Designing an antibody against a Marinitoga GGDEF domain

How can an antibody grip a surface that is both greasy and charged? This site, on a GGDEF domain-containing protein from Marinitoga, sets aromatic side chains and exposed strand backbone beside acidic groups. A binder must cover the nonpolar parts without burying polar atoms that have no partner. The structures and binding outcomes here all come from computer prediction, not from measurement.

Target sequence: MMDLDKFKKINDAFGHNIGDRILIELSKILRRNLRKIDFVFRWGGDEFLIILPNTNLKSAIKVAHKLKKIILLDKNLKNITASIGLTVYNGENIDEIINIADTALYNSKNSGRNKIFFYQRGEFFESEKHS

Starting antibody: VH: EVQLVESGAEVKKPGASVKVSCKASGYTLTDSSIHWVRQAPGQRLEWMGWIIFLLGLIKYSQKFQDRVTITRDTSASTAYMELSSLRSEDTAIYYCARGRLDLDSSGVYDISFALEYWGQGTLVTVSS VL: QSALTQPASVSGSPGQSITISCTGTSSDIGHYNYVSWFQQHPGKAPKLMLYDVSKRPSGVSSRFSGSKSGNTASLTISGLQAEDEADYYCSSFTRSHRAVFGGGTKLTVL

Predicted complex (target, then binder):
């Protein structure tokens, strides 16, 4: 799960037309930086669900860091940042996995935004940049 | 042009189960969500749950989660709703309704809650 | 999840405008812009009149308009006609990715 940080402030400062352009550019960036077999869903305007088939936790974290960096550095996105929560399928139903990823996203937002949290073995962890 | 056809009316006894089908005519459901909504006589609409066909993602209303099961048959373009442990207050018309997943020009799916297409409704009567 | 709050009834004369309110919380109407309005005549399935707060599906009259402010959405019907007499339901998508309907409003055209 990914959510654009402070997107309402962008709409308030620059108008909804600029906000809509940001969402369009983000969709292009996500699609271009993911595999053709990966799924991207836009949920609730500024929320995105990304599904990475056949991808382990370590690889999913790397993808999340790559996406967060590309979003931050893109000039067309007005220096907006993204908060990300992720988990890996371990035999749960898909609703349970999405709820876990959403909780990880919530932890990212409550820890100062522009972060990546993941779920492992009953606990949520912040993924550190670099390194 | 686009139709959702529900299974026929049913009469059930308390404690039984009912399974209502919702079949798409003229299109596939792979790019769709199907919602189940019921309405008892003279009462408001109640949302029961939904399924996103592409993902197999299912969400249930908290009120019904213990008794409702939603399933799909993608090859038959059909969704199913099963309500168990029927009571007299479950007497209602059961609707299915379709929302779309719109694939945009960038290859991203927009989830739509625009329930434009509704089935004709299935009357389920629960009486002893 | 609690139902969205709508007035039980509203009335208006032909040619007038009326507004139906739909009040929720920050977890539903206040969270997403997934607000829909449905018209239901007796014995018929609901008909979608508005989605995404203010968008009209094809074939719905421009007399129907929608808006949202905070936790309250509104349906406005201008130029009331006799055929507008029906039950009207709002719905919203919640942050738990579930839907919720309002209790419904009976519109009477006098």
């Amino acid at each position: 799960m990914m959510d654009l940080d402070k997107f309402k402030k962008i709409n308030d400062a620059f108008g909804h037309n600029i906000g809509d352009r940001i969402l369009i550019e983000l969709s292009k960036i996500l699609r271009r930086n993911l595999r053709k077999i990966d799924f991207v869903f836009r949920w609730g305007g500024d929320e995105f669900l990304i599904i990475l088939p056949n991808t382990n936790l370590k690889s999913a974290i790397k993808v999340a860091h790559k996406l967060k960096k590309i979003i931050l550095l893109d000039k067309n996105l007005k220096n907006i940042t993204a908060s990300i929560g992720l988990t890996v399928y371990n035999g749960e139903n898909i609703d349970e996995i999405i709820n876990i990823a959403d909780t990880a996203l919530y932890n990212s937002k409550n820890s100062g935004r522009n972060k990546i949290f993941f779920y492992q073995r009953g606990e949520f962890f912040e993924s550190e940049k670099h390194s | 042009e686009v139709q959702l056809v529900e299974s026929g009316a049913e009469v059930k006894k308390p404690g039984a189960s009912v399974k209502v089908s919702c079949k798409a005519s003229g299109y596939t459901l792979t790019d769709s969500s199907i919602h189940w909504v019921r309405q008892a006589p003279g009462q408001r609409l109640e949302w029961m749950g939904w399924i996103i066909f592409l993902l197999g993602l299912i969400k249930y209303s908290q009120k019904f989660q213990d008794r409702v099961t939603i399933t799909r048959d993608t090859s038959a373009s059909t969704a199913y709703m099963e309500l168990s442990s029927l009571r007299s207050e479950d007497t209602a018309i059961y609707y299915c309704a379709r929302g779309r997943l719109d694939l945009d020009s960038s290859g991203v799916y927009d989830i739509s809650f625009a329930l434009e297409y509704w089935g004709q409704g299935t009357l389920v009567t629960v009486s002893s | 999840q609690s139902a969205l709050t709508q007035p039980a009834s509203v009335s208006g004369s032909p040619g007038q405008s009326i507004t139906i309110s739909c009040t929720g919380t920050s977890s539903d109407i206040g969270h997403y812009n997934y607000v829909s309005w449905f018209q239901q005549h007796p014995g018929k399935a609901p008909k979608l009149m508005l989605y995404d707060v203010s968008k009209r599906p094809s074939g719905v009259s421009s007399r129907f308009s929608g808006s949202k402010s905070g936790n309250t959405a509104s349906l406005t019907i201008s130029g009331l006609q006799a055929e507008d007499e029906a039950d009207y339901y709002c719905s919203s998508f919640t942050r738990s990715h579930r839907a919720v309907f309002g209790g419904g409003t009976k519109l009477t055209v006098l």

Numbering runs sequentially along each chain. Antibody residues are marked heavy or light, and unmarked residues are the target's. At the start, heavy CDR-H2 covers F39, F41 and W43, heavy CDR-H3 pairs with the backbone of V40 and R42, and the light chain meets W43, G44 and E47. Each step is compared with the best design so far.

1. What do heavy V108S in CDR-H3 and light H97L in CDR-L3 do together? Prediction: affinity is far lower. The valine rested against S27, V40 and F41, and the histidine packed and hydrogen-bonded with W43. No reliable binding pose emerges now. Lost nonpolar cover or the lost hydrogen bond could each be responsible.

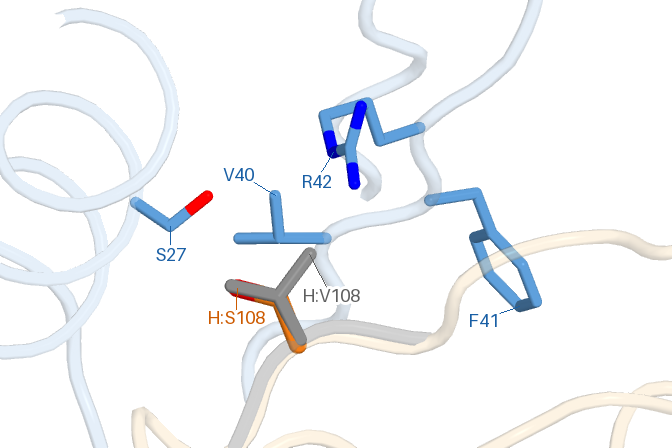
Heavy V108S near S27, V40, F41 and R42, with the old side chain gray, the new one orange and target residues blue. Throughout, dashed lines are the polar contacts of just the one model drawn; only those that persist from model to model count as bonds in the text.

2. How does the antibody respond to heavy G56Q and I111R? Prediction: the pair is computed to be unfavorable. Heavy Q56 only grazes I94, as glycine did. Heavy R111 keeps the backbone bond to R42 and adds a hydrogen bond to the W43 backbone, but leaves F41. A charged side chain probably suits this aromatic patch poorly.

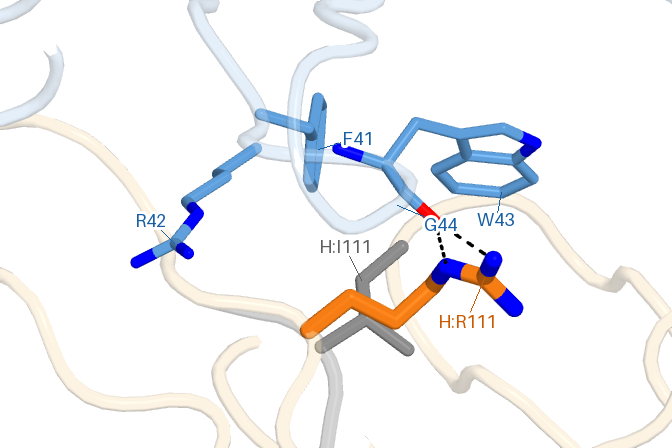
Heavy I111R beside F41, R42, W43 and G44.

3. What about heavy I111V with light H97K? Prediction: affinity is higher, and both changes carry forward. Valine preserves the isoleucine's contacts with F41, R42 and W43. Lysine still lies against W43, trading a hydrogen bond there for a salt bridge to E47, while light H31 loses its bond to E47. The charge pair is a plausible source of the gain, though the valine may contribute.

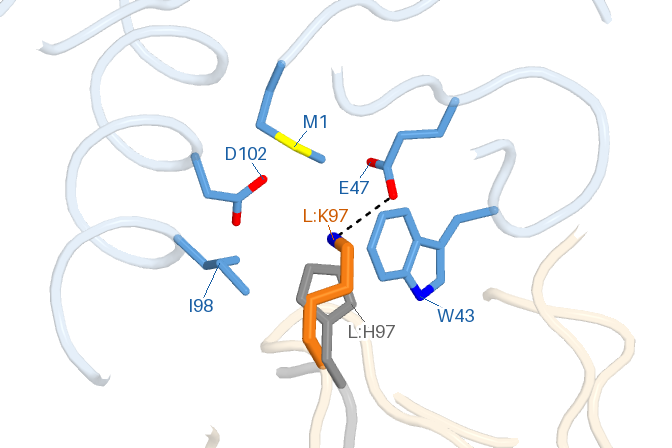
Light H97K among M1, W43, E47, I98 and D102.

4. Suppose the changes are heavy I52Y, heavy I58V and light Y32Q? Prediction: affinity falls sharply. Heavy residue 52 moves from W43 to F41, heavy residue 58 gives up its packing on I94, and light Q32 keeps neither the tyrosine's G44 contact nor its E47 hydrogen bond. The pose shifts, and heavy D110 loses its salt bridge to R42, so the damage appears widely spread.

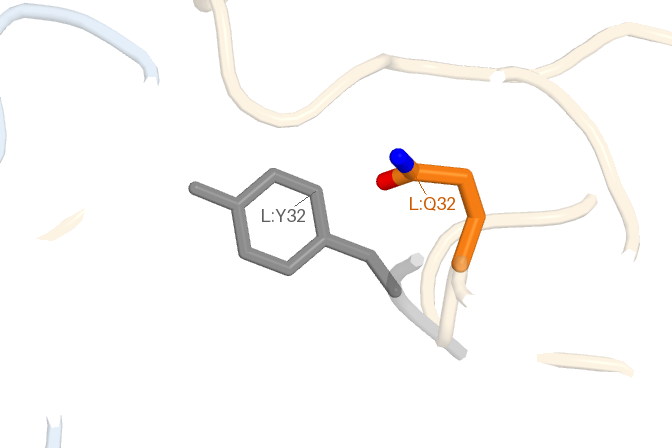
Light Y32Q, with the old binder overlaid on the new pose and no target residue near enough to draw.

5. What follows from heavy F113Y, light Y34W and light K97M? Prediction: the combination is computed to be unfavorable. Methionine still covers W43 but cannot form the salt bridge to E47. Tryptophan keeps the packing of light Y34 but loses its hydrogen bond to the G44 backbone. Heavy residue 113, which skimmed W43, now has no steady partner. The two missing polar links may explain the decline.

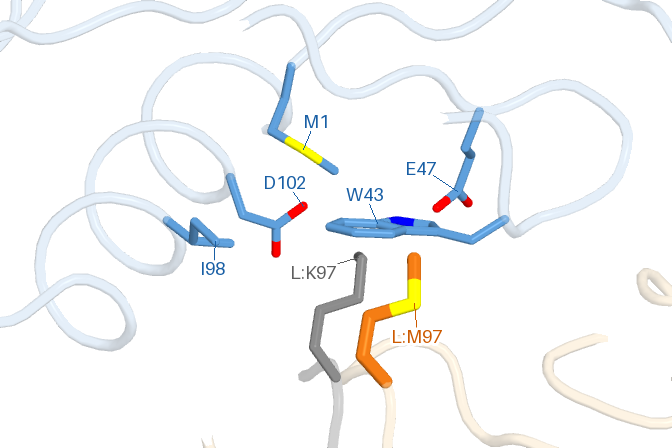
Light K97M with M1, W43, E47, I98 and D102.

6. How do heavy I52V, heavy V108P and light Y32W fare? Prediction: affinity is lower. The shorter heavy V52 no longer reaches W43, while proline retains the contacts with S27 and V40. Light W32 touches G44 and E47 without the tyrosine's hydrogen bond. The pose also shifts and heavy K59 loses its bond to N99, leaving no single cause.

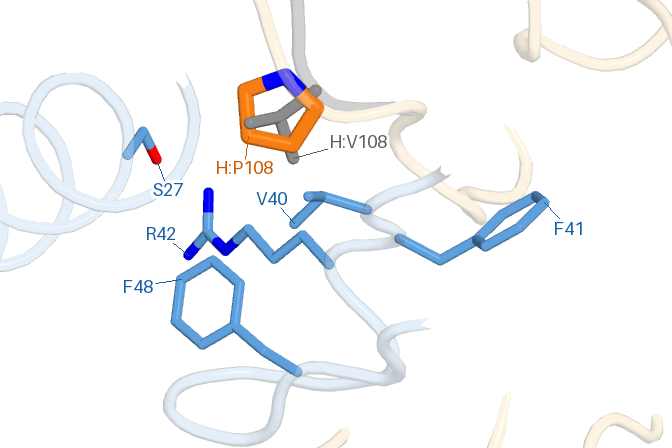
Heavy V108P near S27, V40, F41, R42 and F48.

7. What happens when CDR-H2 takes heavy L55F and G56I? Prediction: affinity drops. Phenylalanine adds I51 to the leucine's contacts with F39 and F41, and heavy I56 merely brushes I94. However, heavy L57 leaves I51 and I94 for W43, and the salt bridge from heavy D110 to R42 disappears. The added bulk may displace its neighbors.

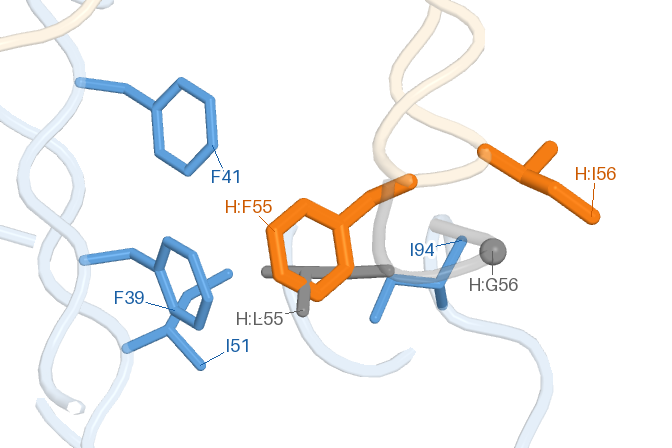
Heavy L55F and G56I with F39, F41, I51 and I94.

8. And if that loop takes heavy I52L, G56R and L57R? Prediction: these changes are computed to be unfavorable. Heavy L52 stays on W43, and heavy R56 hardly reaches D95. Heavy residue 57 exchanges I51 and I94 for W43 and I98. The pose shifts, pulling heavy L54 and L55 off F39. Neither arginine gains a salt bridge, so their charges probably bring little in return.

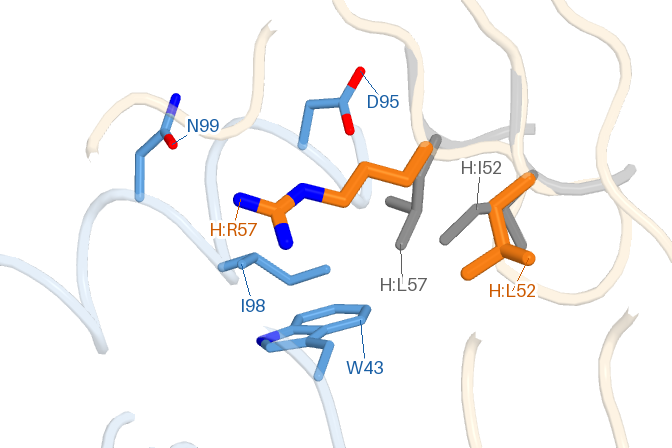
Heavy L57R and I52L near W43, D95, I98 and N99, with the old binder overlaid on the new pose.

9. What does heavy F113Y do alongside light Y34E? Prediction: affinity rises, and both changes are kept. Where phenylalanine skimmed W43, tyrosine now packs against it and hydrogen-bonds to its backbone. Light E34 only grazes G44 and G45, giving up the old tyrosine's packing and hydrogen bond, and light Y32 loses its hold on G44 and E47. Heavy Y113 had no steady contact in step 5, so the smaller residue at light 34 may give it room.

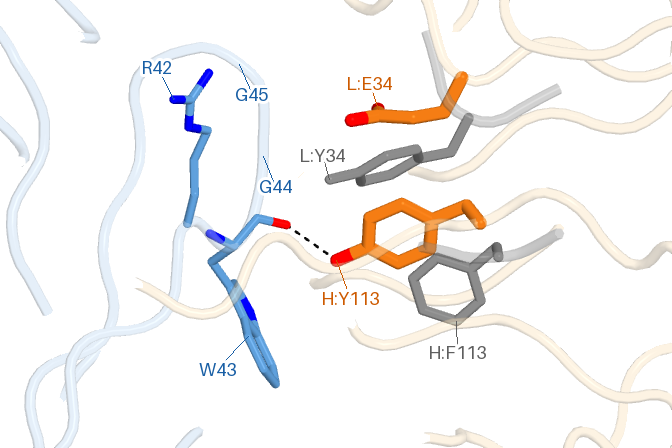
Light Y34E and heavy F113Y around R42, W43, G44 and G45.

10. What if heavy V111I and light K97H restore the starting residues? Prediction: affinity is lower. Isoleucine keeps R42 and W43 but loses F41. Histidine stays on W43 and offers E47 a hydrogen bond in place of the salt bridge. This agrees with step 3, although the two effects remain entangled.

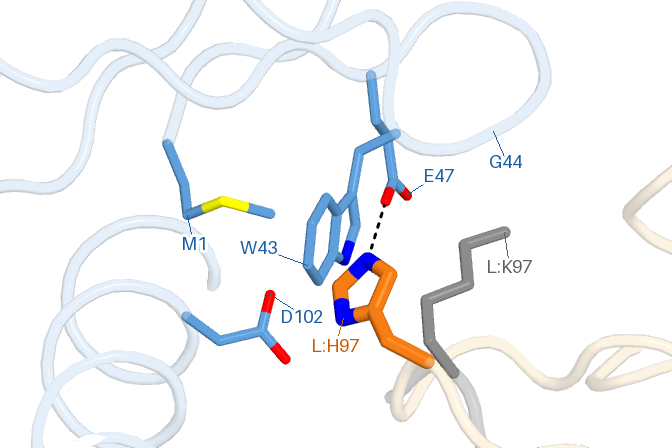
Light K97H beside M1, W43, G44, E47 and D102.

11. What comes of heavy L101V, light F93L and light S96R? Prediction: the trio is computed to be favorable and becomes the best design so far. Heavy V101 stays on F41, and light residue 93 picks up a faint touch on G44. Where serine had no steady partner, light R96 lies against N99, forms a salt bridge with D102 and hydrogen-bonds to T103. Its long, positive side chain suits this acidic helix and is the likeliest contributor.

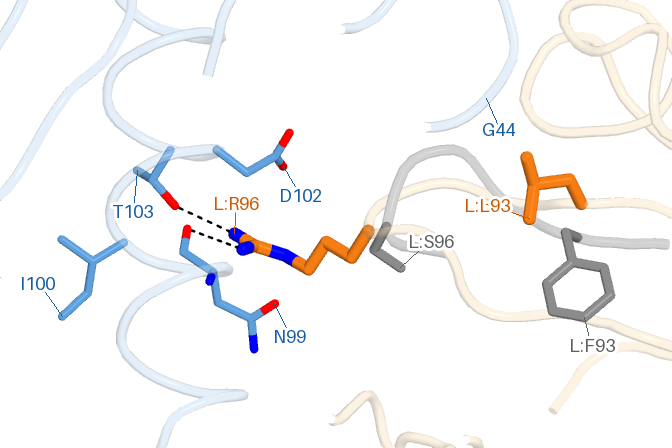
Light S96R and F93L with G44, N99, I100, D102 and T103.

12. How does the interface take heavy I58Y, heavy V108I and light Y32W? Prediction: affinity is much lower. Heavy Y58 turns glancing contacts into packing on D95 and a hydrogen bond to N93, and heavy I108 matches the valine's contacts. Light W32 reaches F7, L23 and G45, where tyrosine only skimmed E47. Meanwhile heavy I52 and L57 lose W43, and heavy L54 loses F41. Gains at the rim seem to come at the center's expense.

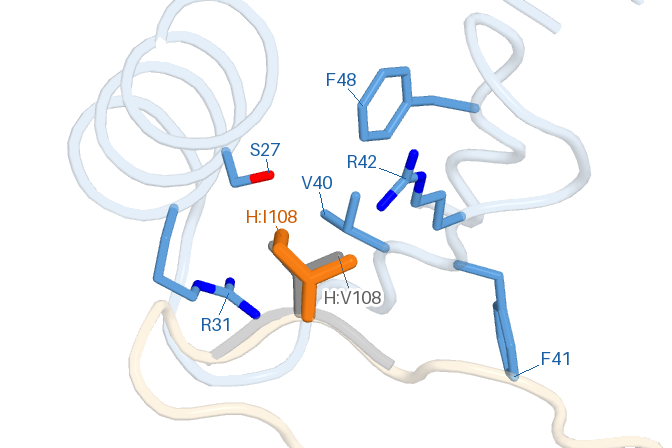
Heavy V108I among S27, R31, V40, F41, R42 and F48.

13. What is the effect of heavy L54I and light H31R? Prediction: affinity is essentially unchanged, and neither change is kept. Isoleucine covers F39 and F41 as leucine did. Light residue 31, previously without a steady partner, forms salt bridges with D3, D46 and E47 but also approaches the positive K109. That repulsion, and the loss of the contact between heavy L57 and W43, may cancel the benefit.

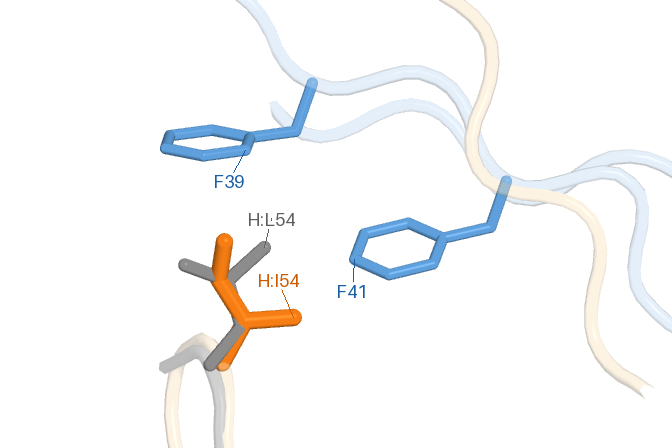
Heavy L54I against F39 and F41.

14. Where do heavy G107E and light R96S lead? Prediction: affinity declines. Glutamate packs against R31, which glycine barely reached, but forms no salt bridge. Serine gives up N99, D102 and T103. Heavy K59 also loses its salt bridge to D95, and heavy Y113 its bond to W43. This supports a role for light R96 without isolating it.

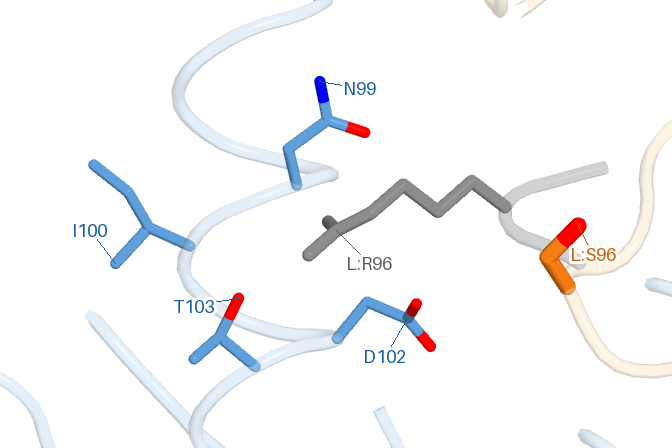
Light R96S near N99, I100, D102 and T103.

The best design overall comes from step 11, with a confidently modelled interface and a predicted affinity far above the starting antibody's. It carries heavy L101V, I111V and F113Y, and light Y34E, F93L, S96R and H97K.

Final antibody: VH: EVQLVESGAEVKKPGASVKVSCKASGYTLTDSSIHWVRQAPGQRLEWMGWIIFLLGLIKYSQKFQDRVTITRDTSASTAYMELSSLRSEDTAIYYCARGRVDLDSSGVYDVSYALEYWGQGTLVTVSS VL: QSALTQPASVSGSPGQSITISCTGTSSDIGHYNEVSWFQQHPGKAPKLMLYDVSKRPSGVSSRFSGSKSGNTASLTISGLQAEDEADYYCSSLTRRKRAVFGGGTKLTVL

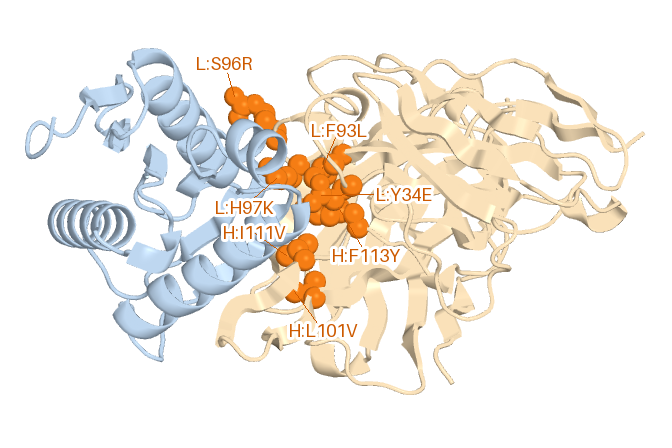
The final complex, with the target pale blue, the antibody pale orange and side chains that differ from the start as orange spheres.

So what does this target want? The predictions favor aliphatic side chains over F39, F41 and W43, at heavy 52, 54, 55, 57, 101, 108 and 111, with heavy Y109 and V111 pairing with the strand backbone. They favor heavy Y113 together with light E34, which in the final model bond to the backbones of W43 and G45. Around this center, they favor positive side chains facing acidic ones: heavy K59 at D95, light R96 at D102 and light K97 at E47.

The predictions disfavor combinations that put charge on the aromatic patch, enlarge CDR-H2 residues, replace light Y32 or remove those salt bridges, and extra salt bridges beside K109 bring no net gain. Because every step combines changes, each single-position preference remains an inference.